# Editing a minibinder against a glycine reductase complex protein

The target is a glycine reductase complex protein from Vescimonas, possibly one domain of it.

Target sequence: MYLIVTNNPMAAKEFAGQGEVRLYPEDTYREILVRARDLVYIGHRLCNHPLYGSLRPHETPYRTVVLSDRPQTPDEEECLIMSEAITRIDTFTPPDRAKMPQRILEDYQMIDCSLVRNTFAF

Starting binder: SRAERVARAKRGTHDYLAENFDLSEEDIQLVVQYLFDHGLIELMDPEEYTERDVRLILKLARRK

Predicted starting complex, target first:
């Protein structure tokens, strides 16, 4: 089972069967990364890359991070992944959801789900 | 075709990893397969990968 931190309501619905979903629909993608960082800092392990290994993580307003459901001893490498991801995203101007049509927001929600979905395939 | 586009993306990613990281062929194939399975193979520019990113991807790919 997993701990899923997301601002994407479509991901919260689709992945509800995979573990605990913590949905923060008002968060920016940066705020989601900060929440995930704090969980990794206390020992939750990453189950996907927090930027999806993506070239352009700043173009979408949505972020879903999948973590182990239980903390262990914090992993230094994964802590650095999180701090470096936040530093990297801070070099960009975030998208403004308030200026995006609902149809575009829904497309980004669907893309976010598609990038995360295979995390759960074993 | 789409299949040709995907094959080109896999080959390009493979070649970049082989040139720029100290990885076995087996590990390169794991990274490429992970990126393909997660829908990332055409979205990622491999020149943006750090060694730490690649190590995380390998760790995740090996859990399977």
């Amino acid at each position: 089972m997993y701990l899923i931190v997301t601002n994407n309501p479509m991901a919260a619905k689709e992945f509800a069967g995979q573990g605990e979903v913590r949905l923060y629909p008002e968060d920016t993608y940066r705020e989601i990364l900060v929440r995930a960082r704090d969980l990794v800092y206390i020992g939750h392990r990453l189950c996907n890359h927090p930027l999806y290994g993506s070239l352009r993580p700043h173009e979408t307003p949505y972020r879903t991070v999948v973590l182990s459901d239980r903390p262990q001893t914090p992993d230094e490498e994964e802590c650095l992944i999180m701090s470096e991801a936040i530093t990297r995203i801070d070099t960009f101007t975030p998208p403004d959801r308030a200026k995006m049509p609902q149809r575009i927001l829904e497309d980004y929600q669907m893309i976010d789900c598609s990038l995360v979905r295979n995390t759960f395939a074993f | 075709s789409r299949a040709e586009r995907v094959a080109r993306a896999k080959r390009g990613t493979h070649d970049y990893l082989a040139e720029n990281f100290d990885l076995s062929e087996e590990d390169i194939q794991l990274v490429v397969q992970y990126l393909f399975d997660h829908g990332l193979i055409e979205l990622m520019d491999p020149e943006e990968y750090t060694e730490r990113d690649v190590r995380l991807i390998l760790k995740l790919a090996r859990r399977k």

All structures and binding effects here were computed, not measured, so however believable they look, they remain predictions.

## 1. L60D

In the starting design, the initial template, binder Leu60 on helix 3 rested against target loop residues Cys47 and Asn48. With aspartate there, predicted affinity was much lower. No reliable pose emerged, perhaps because a nonpolar contact gave way to a charge that is costly to bury.

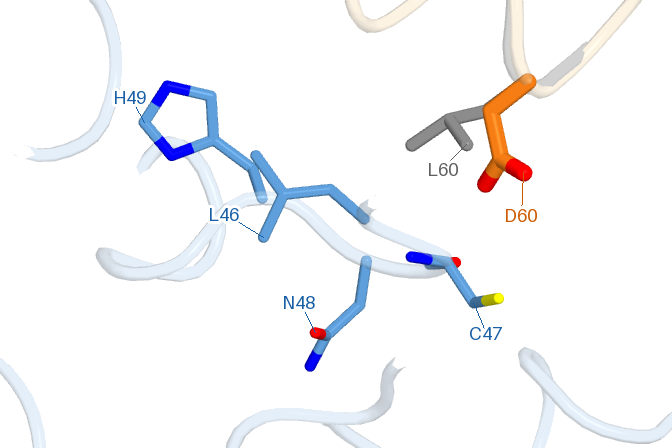
L60D laid onto the template's pose near target Cys47 and Asn48, with the old side chain gray, the new one orange and target residues blue. In every panel, a dashed line is a polar contact in that particular model; the text counts only contacts that most of the models share.

## 2. R52I

Binder Arg52, also on helix 3, formed salt bridges with target Glu77 and Glu84 and lay against Leu80 and Ile81. Isoleucine came out behind in the prediction. Its placement was uncertain, but a short hydrocarbon cannot pair with either glutamate, which probably mattered.

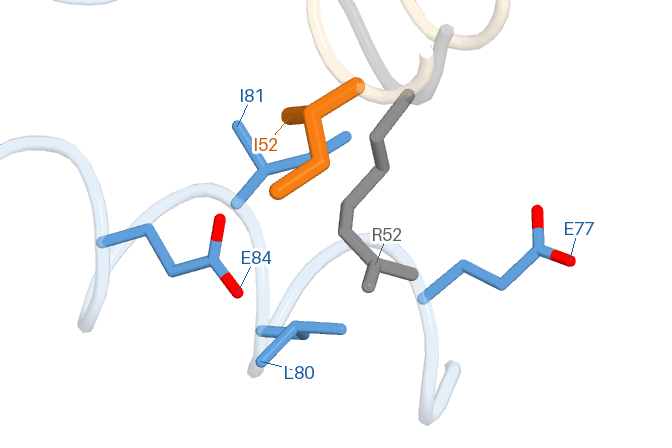
R52I with target Glu77, Leu80, Ile81 and Glu84.

## 3. M44F

The binder's loop residue Met44 leaned on target Gly53. The predicted effect of phenylalanine was strongly negative. The complex could not be modelled convincingly; a rigid ring may fit this target loop less easily than flexible methionine.

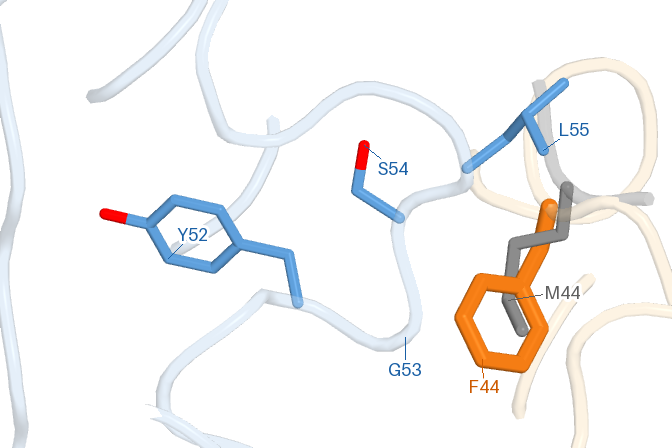
M44F overlaid on the template's pose beside target Tyr52, Gly53 and Ser54.

## 4. L60W

Tryptophan replaced the binder leucine that met target Cys47 and Asn48. This variant was far inferior by the score and lacked a dependable pose. Taken with L60D, it suggested a spot suited to a medium-sized nonpolar side chain.

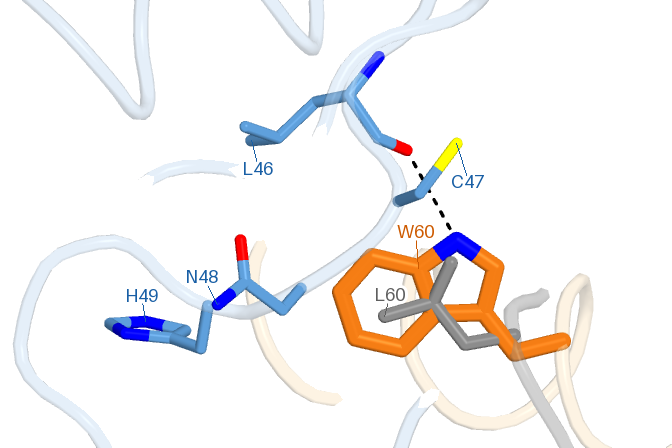
L60W with target Leu46, Cys47, Asn48 and His49.

## 5. L43Y/D45E/E48L/R52A

In the binder's loop, Leu43 grazed target Leu55 and Leu115, while Asp45 and Glu48 sat against Leu55. Binder Arg52 bridged the two target glutamates. Predicted affinity was lower, and the pose unresolved. Losing the arginine was a plausible cause, though the loop edits could have contributed.

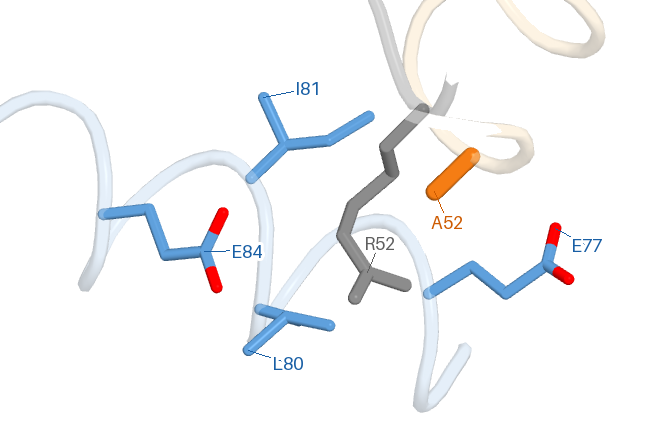
R52A with target Glu77, Leu80, Ile81 and Glu84.

## 6. D53S

On helix 3, binder Asp53 touched and hydrogen-bonded to target His49. Serine came out far behind in the prediction. No trustworthy pose was found, but a shorter, neutral side chain may have been unable to maintain that bond.

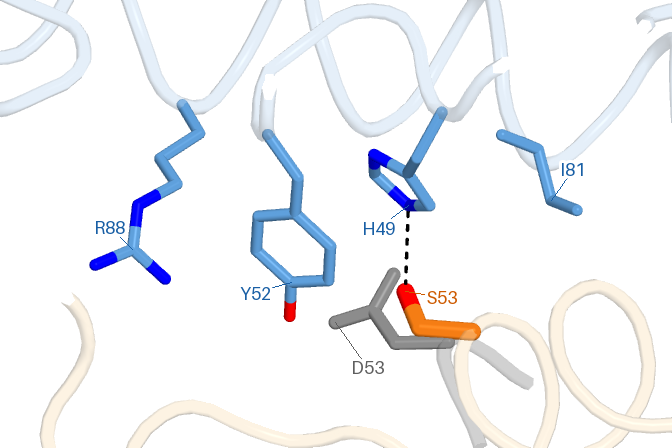
D53S near target His49, Tyr52, Ile81 and Arg88.

## 7. Y34H

Binder Tyr34, on helix 2, only brushed target Asn48 and His49. Histidine had a negative predicted effect. It made a faint contact with target Tyr52 instead, and such marginal contacts did not explain the loss.

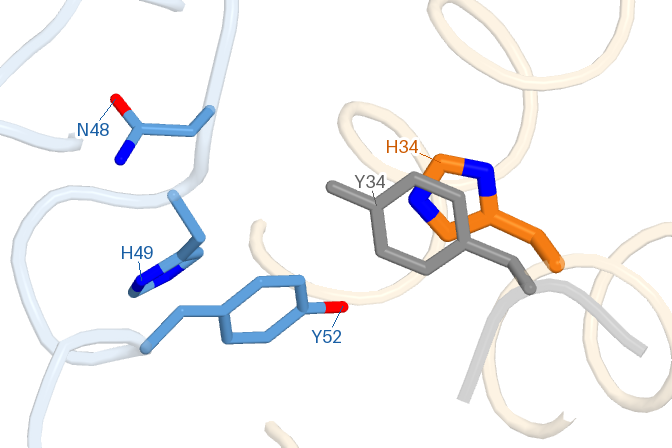
Y34H with target Asn48, His49 and Tyr52.

## 8. D45L/E48Q/R52S/K64S

Binder Asp45 and Glu48 contacted target Leu55, binder Arg52 paired with target Glu77 and Glu84, and the binder's terminal Lys64 hydrogen-bonded to the backbone of target Ala121. Predicted affinity was far lower, with no credible pose. Four charges vanished together, so the arginine was only one suspect.

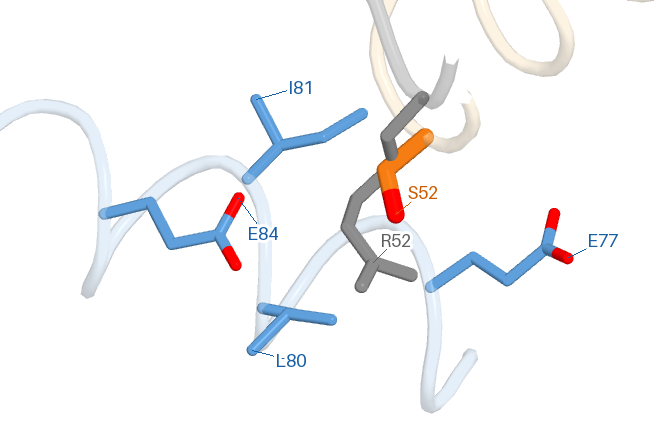
R52S with target Glu77, Leu80, Ile81 and Glu84.

## 9. L43S/E48R/Y49P/K59L

Binder Leu43 and Tyr49 lay at the fringe, near target Leu55/Leu115 and Gly53 respectively. Binder Glu48 touched target Leu55, and binder Lys59 made salt bridges to target Asp75 and Glu78. The variant was greatly inferior by the score and could not be placed reliably. Lost ion pairs or a proline-distorted loop might have been responsible, but neither was isolated.

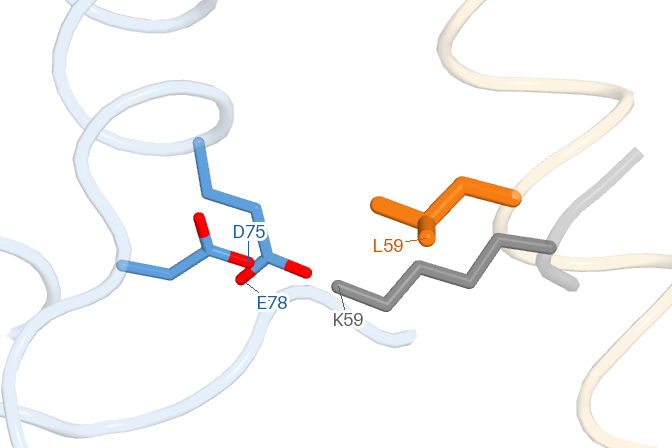
K59L with target Asp75 and Glu78.

## 10. L56F

Binder Leu56, on helix 3, nestled against target Leu46, His49 and Ile81. With phenylalanine, predicted affinity was higher, and this variant became the template.

The ring kept those neighbors and also reached target Asn48 and Glu78, probably filling the partly hydrophobic patch more completely. Elsewhere, binder Arg63 gained a salt bridge to target Glu78, and binder Leu43 and Lys64 settled against target Leu115 and Phe122, respectively. Binder Arg55 lost its bridge to target Glu77.

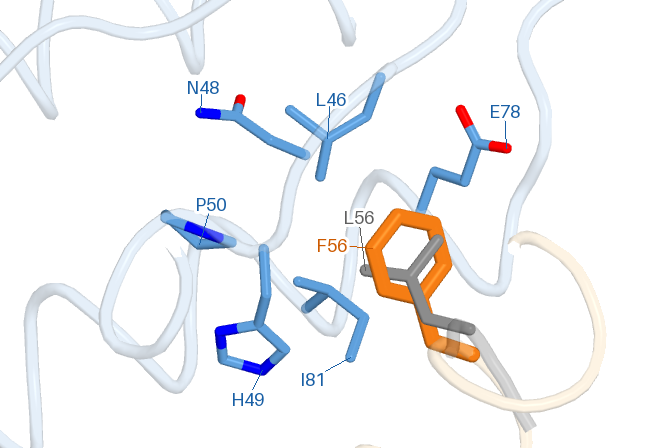
L56F among target Leu46, Asn48, His49, Glu78 and Ile81.

## 11. K59R

Binder Lys59 paired with target Asp75 and Glu78. Arginine came out behind the new template in the prediction. It preserved both salt bridges but approached target Arg45, so repulsion may have cost something in this setting.

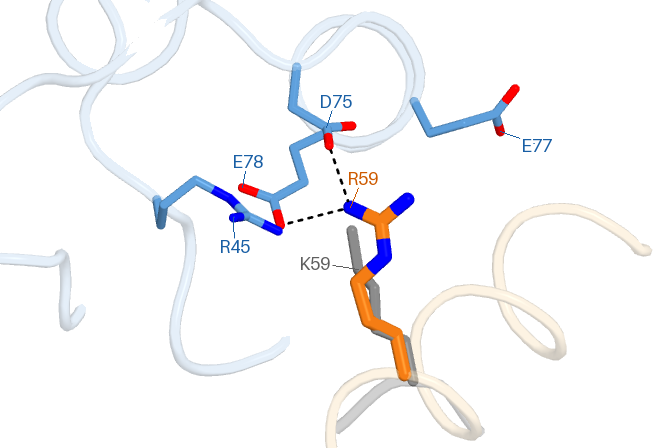
K59R with target Arg45, Asp75 and Glu78.

## 12. D45S

By now, binder Asp45 only skimmed target Arg56. The predicted effect of serine was negative. It touched target Leu55, and binder Arg55 regained its bridge to target Glu77, while binder Asp37 lost contact with target Phe122. These mixed changes gave no clear explanation.

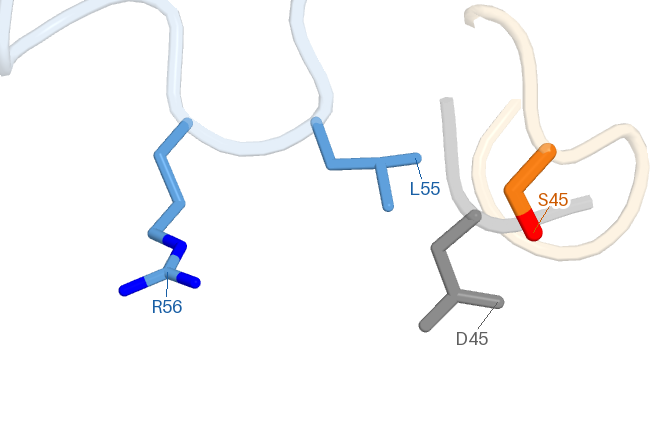
D45S beside target Leu55 and Arg56.

## 13. R52T

Binder Arg52 still spanned target Glu77 and Glu84, lying across Leu80 and Ile81. Threonine gave much lower predicted affinity and an uncertain pose. Its small, neutral side chain presumably supplied neither the reach nor the charge needed.

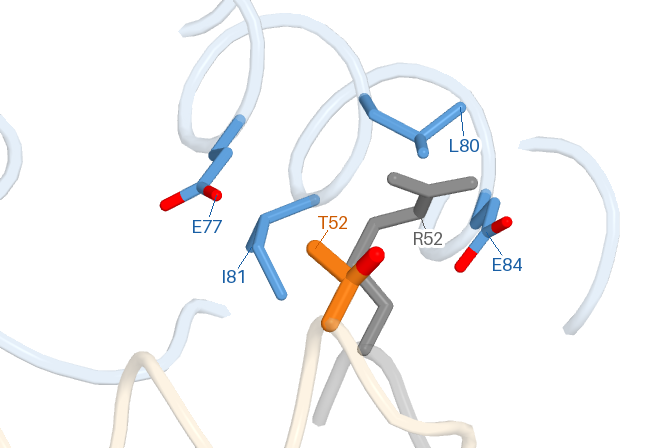
R52T with target Glu77, Leu80, Ile81 and Glu84.

## 14. D37E/G39T/Y49L/K59R

Binder Asp37, on helix 2, made a backbone hydrogen bond to target Asn118 and touched Phe122. In the binder's loop, Gly39 hardly reached target Leu115 and Asn118, while Tyr49 rested on target Tyr52. Binder Lys59 held its two salt bridges. This combination was far superior by the score and became the template, with Phe56 retained.

Binder Glu37 kept the backbone bond but left target Phe122. Binder Thr39 hydrogen-bonded to the backbone of target Ser54 and joined binder Leu49 and Leu35 against target Tyr52. Binder Tyr34 and His38 gained hydrogen bonds to the backbone of target His49 and Ser54, respectively. In exchange, binder Leu40, Leu43 and Asp53 stopped packing against target Tyr52, Leu115 and His49, in that order.

A closer fit along the target loop probably helped, though no single edit could be credited. Binder Arg59 kept both bridges and again neared target Arg45; having been unfavorable alone, it may simply have been carried along.

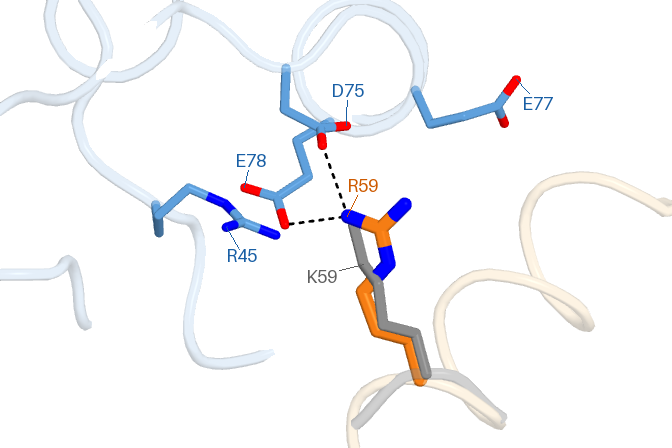
K59R in this combination, with target Arg45, Asp75 and Glu78.

## 15. R52Y

Binder Arg52 retained its contacts with target Glu77, Leu80, Ile81 and Glu84. Tyrosine had a strongly negative predicted effect. It touched only target Leu80 and both salt bridges disappeared, suggesting that bulk could not substitute for positive charge.

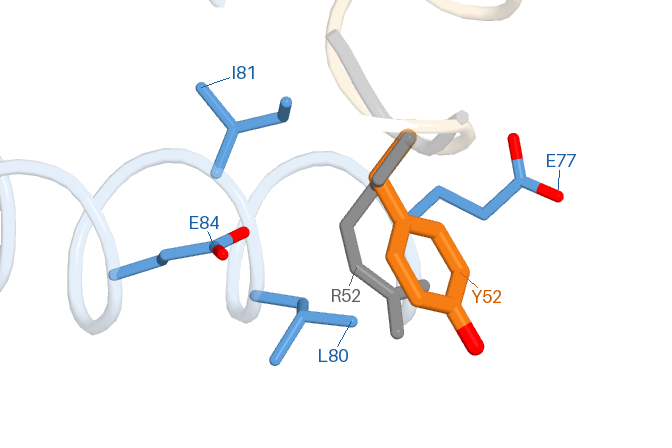
R52Y with target Glu77, Leu80, Ile81 and Glu84.

## 16. Y34E/H38Q/D53Y/K64F

Binder Tyr34 hydrogen-bonded to the backbone of target His49. Binder His38 touched target Gly53 and Asn118 and shared a backbone bond with Ser54. Binder Asp53 engaged target His49 and Arg88, and binder Lys64 met target Asn118 and Phe122. The variant fell far behind in the prediction, without a convincing pose. Removing the aspartate may have hurt, as with D53S, but the edits could not be separated.

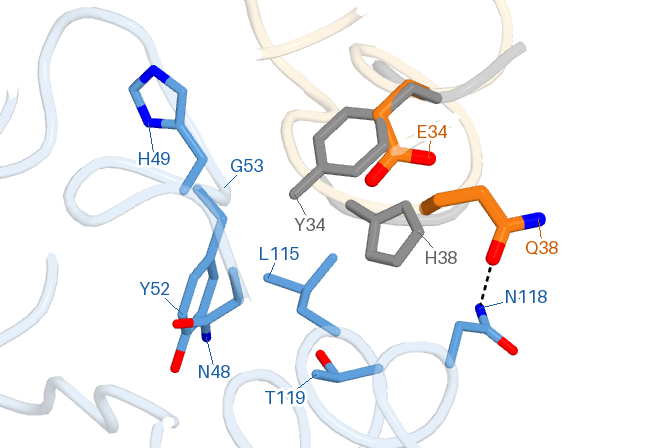
H38Q and Y34E near target His49, Tyr52, Gly53 and Asn118.

## What the target wants from a binder

The best design was variant 14, carrying D37E/G39T/Y49L/L56F/K59R. Its modelled interface was confident, and its predicted affinity far higher than the start's.

Final binder: SRAERVARAKRGTHDYLAENFDLSEEDIQLVVQYLFEHTLIELMDPEELTERDVRFILRLARRK

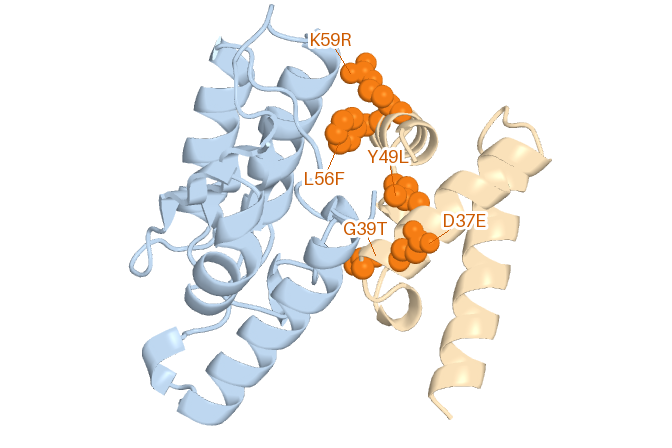
The final complex, with the target pale blue, the binder pale orange and side chains that differ from the start as orange spheres.

On binder helix 3, the predictions favored a long, positive Arg52 between target Glu77 and Glu84, an acidic Asp53 facing target His49 and Arg88, and an aromatic Phe56 over target Leu46, His49 and Ile81. They also favored a medium-sized nonpolar Leu60 against target Cys47 and Asn48. Binder position 59 suited a positive charge facing target Asp75 and Glu78, with lysine preferred in the only direct comparison.

Around target Tyr52, the best model placed binder Leu35, Thr39, Met44 and Leu49, with binder Tyr34, His38 and Thr39 hydrogen-bonding to the target loop's backbone. That arrangement was supported only as a package.

The predictions argued against neutral replacements at binder positions 52 and 53, aspartate or tryptophan at 60, phenylalanine at 44, histidine at 34 and serine at 45.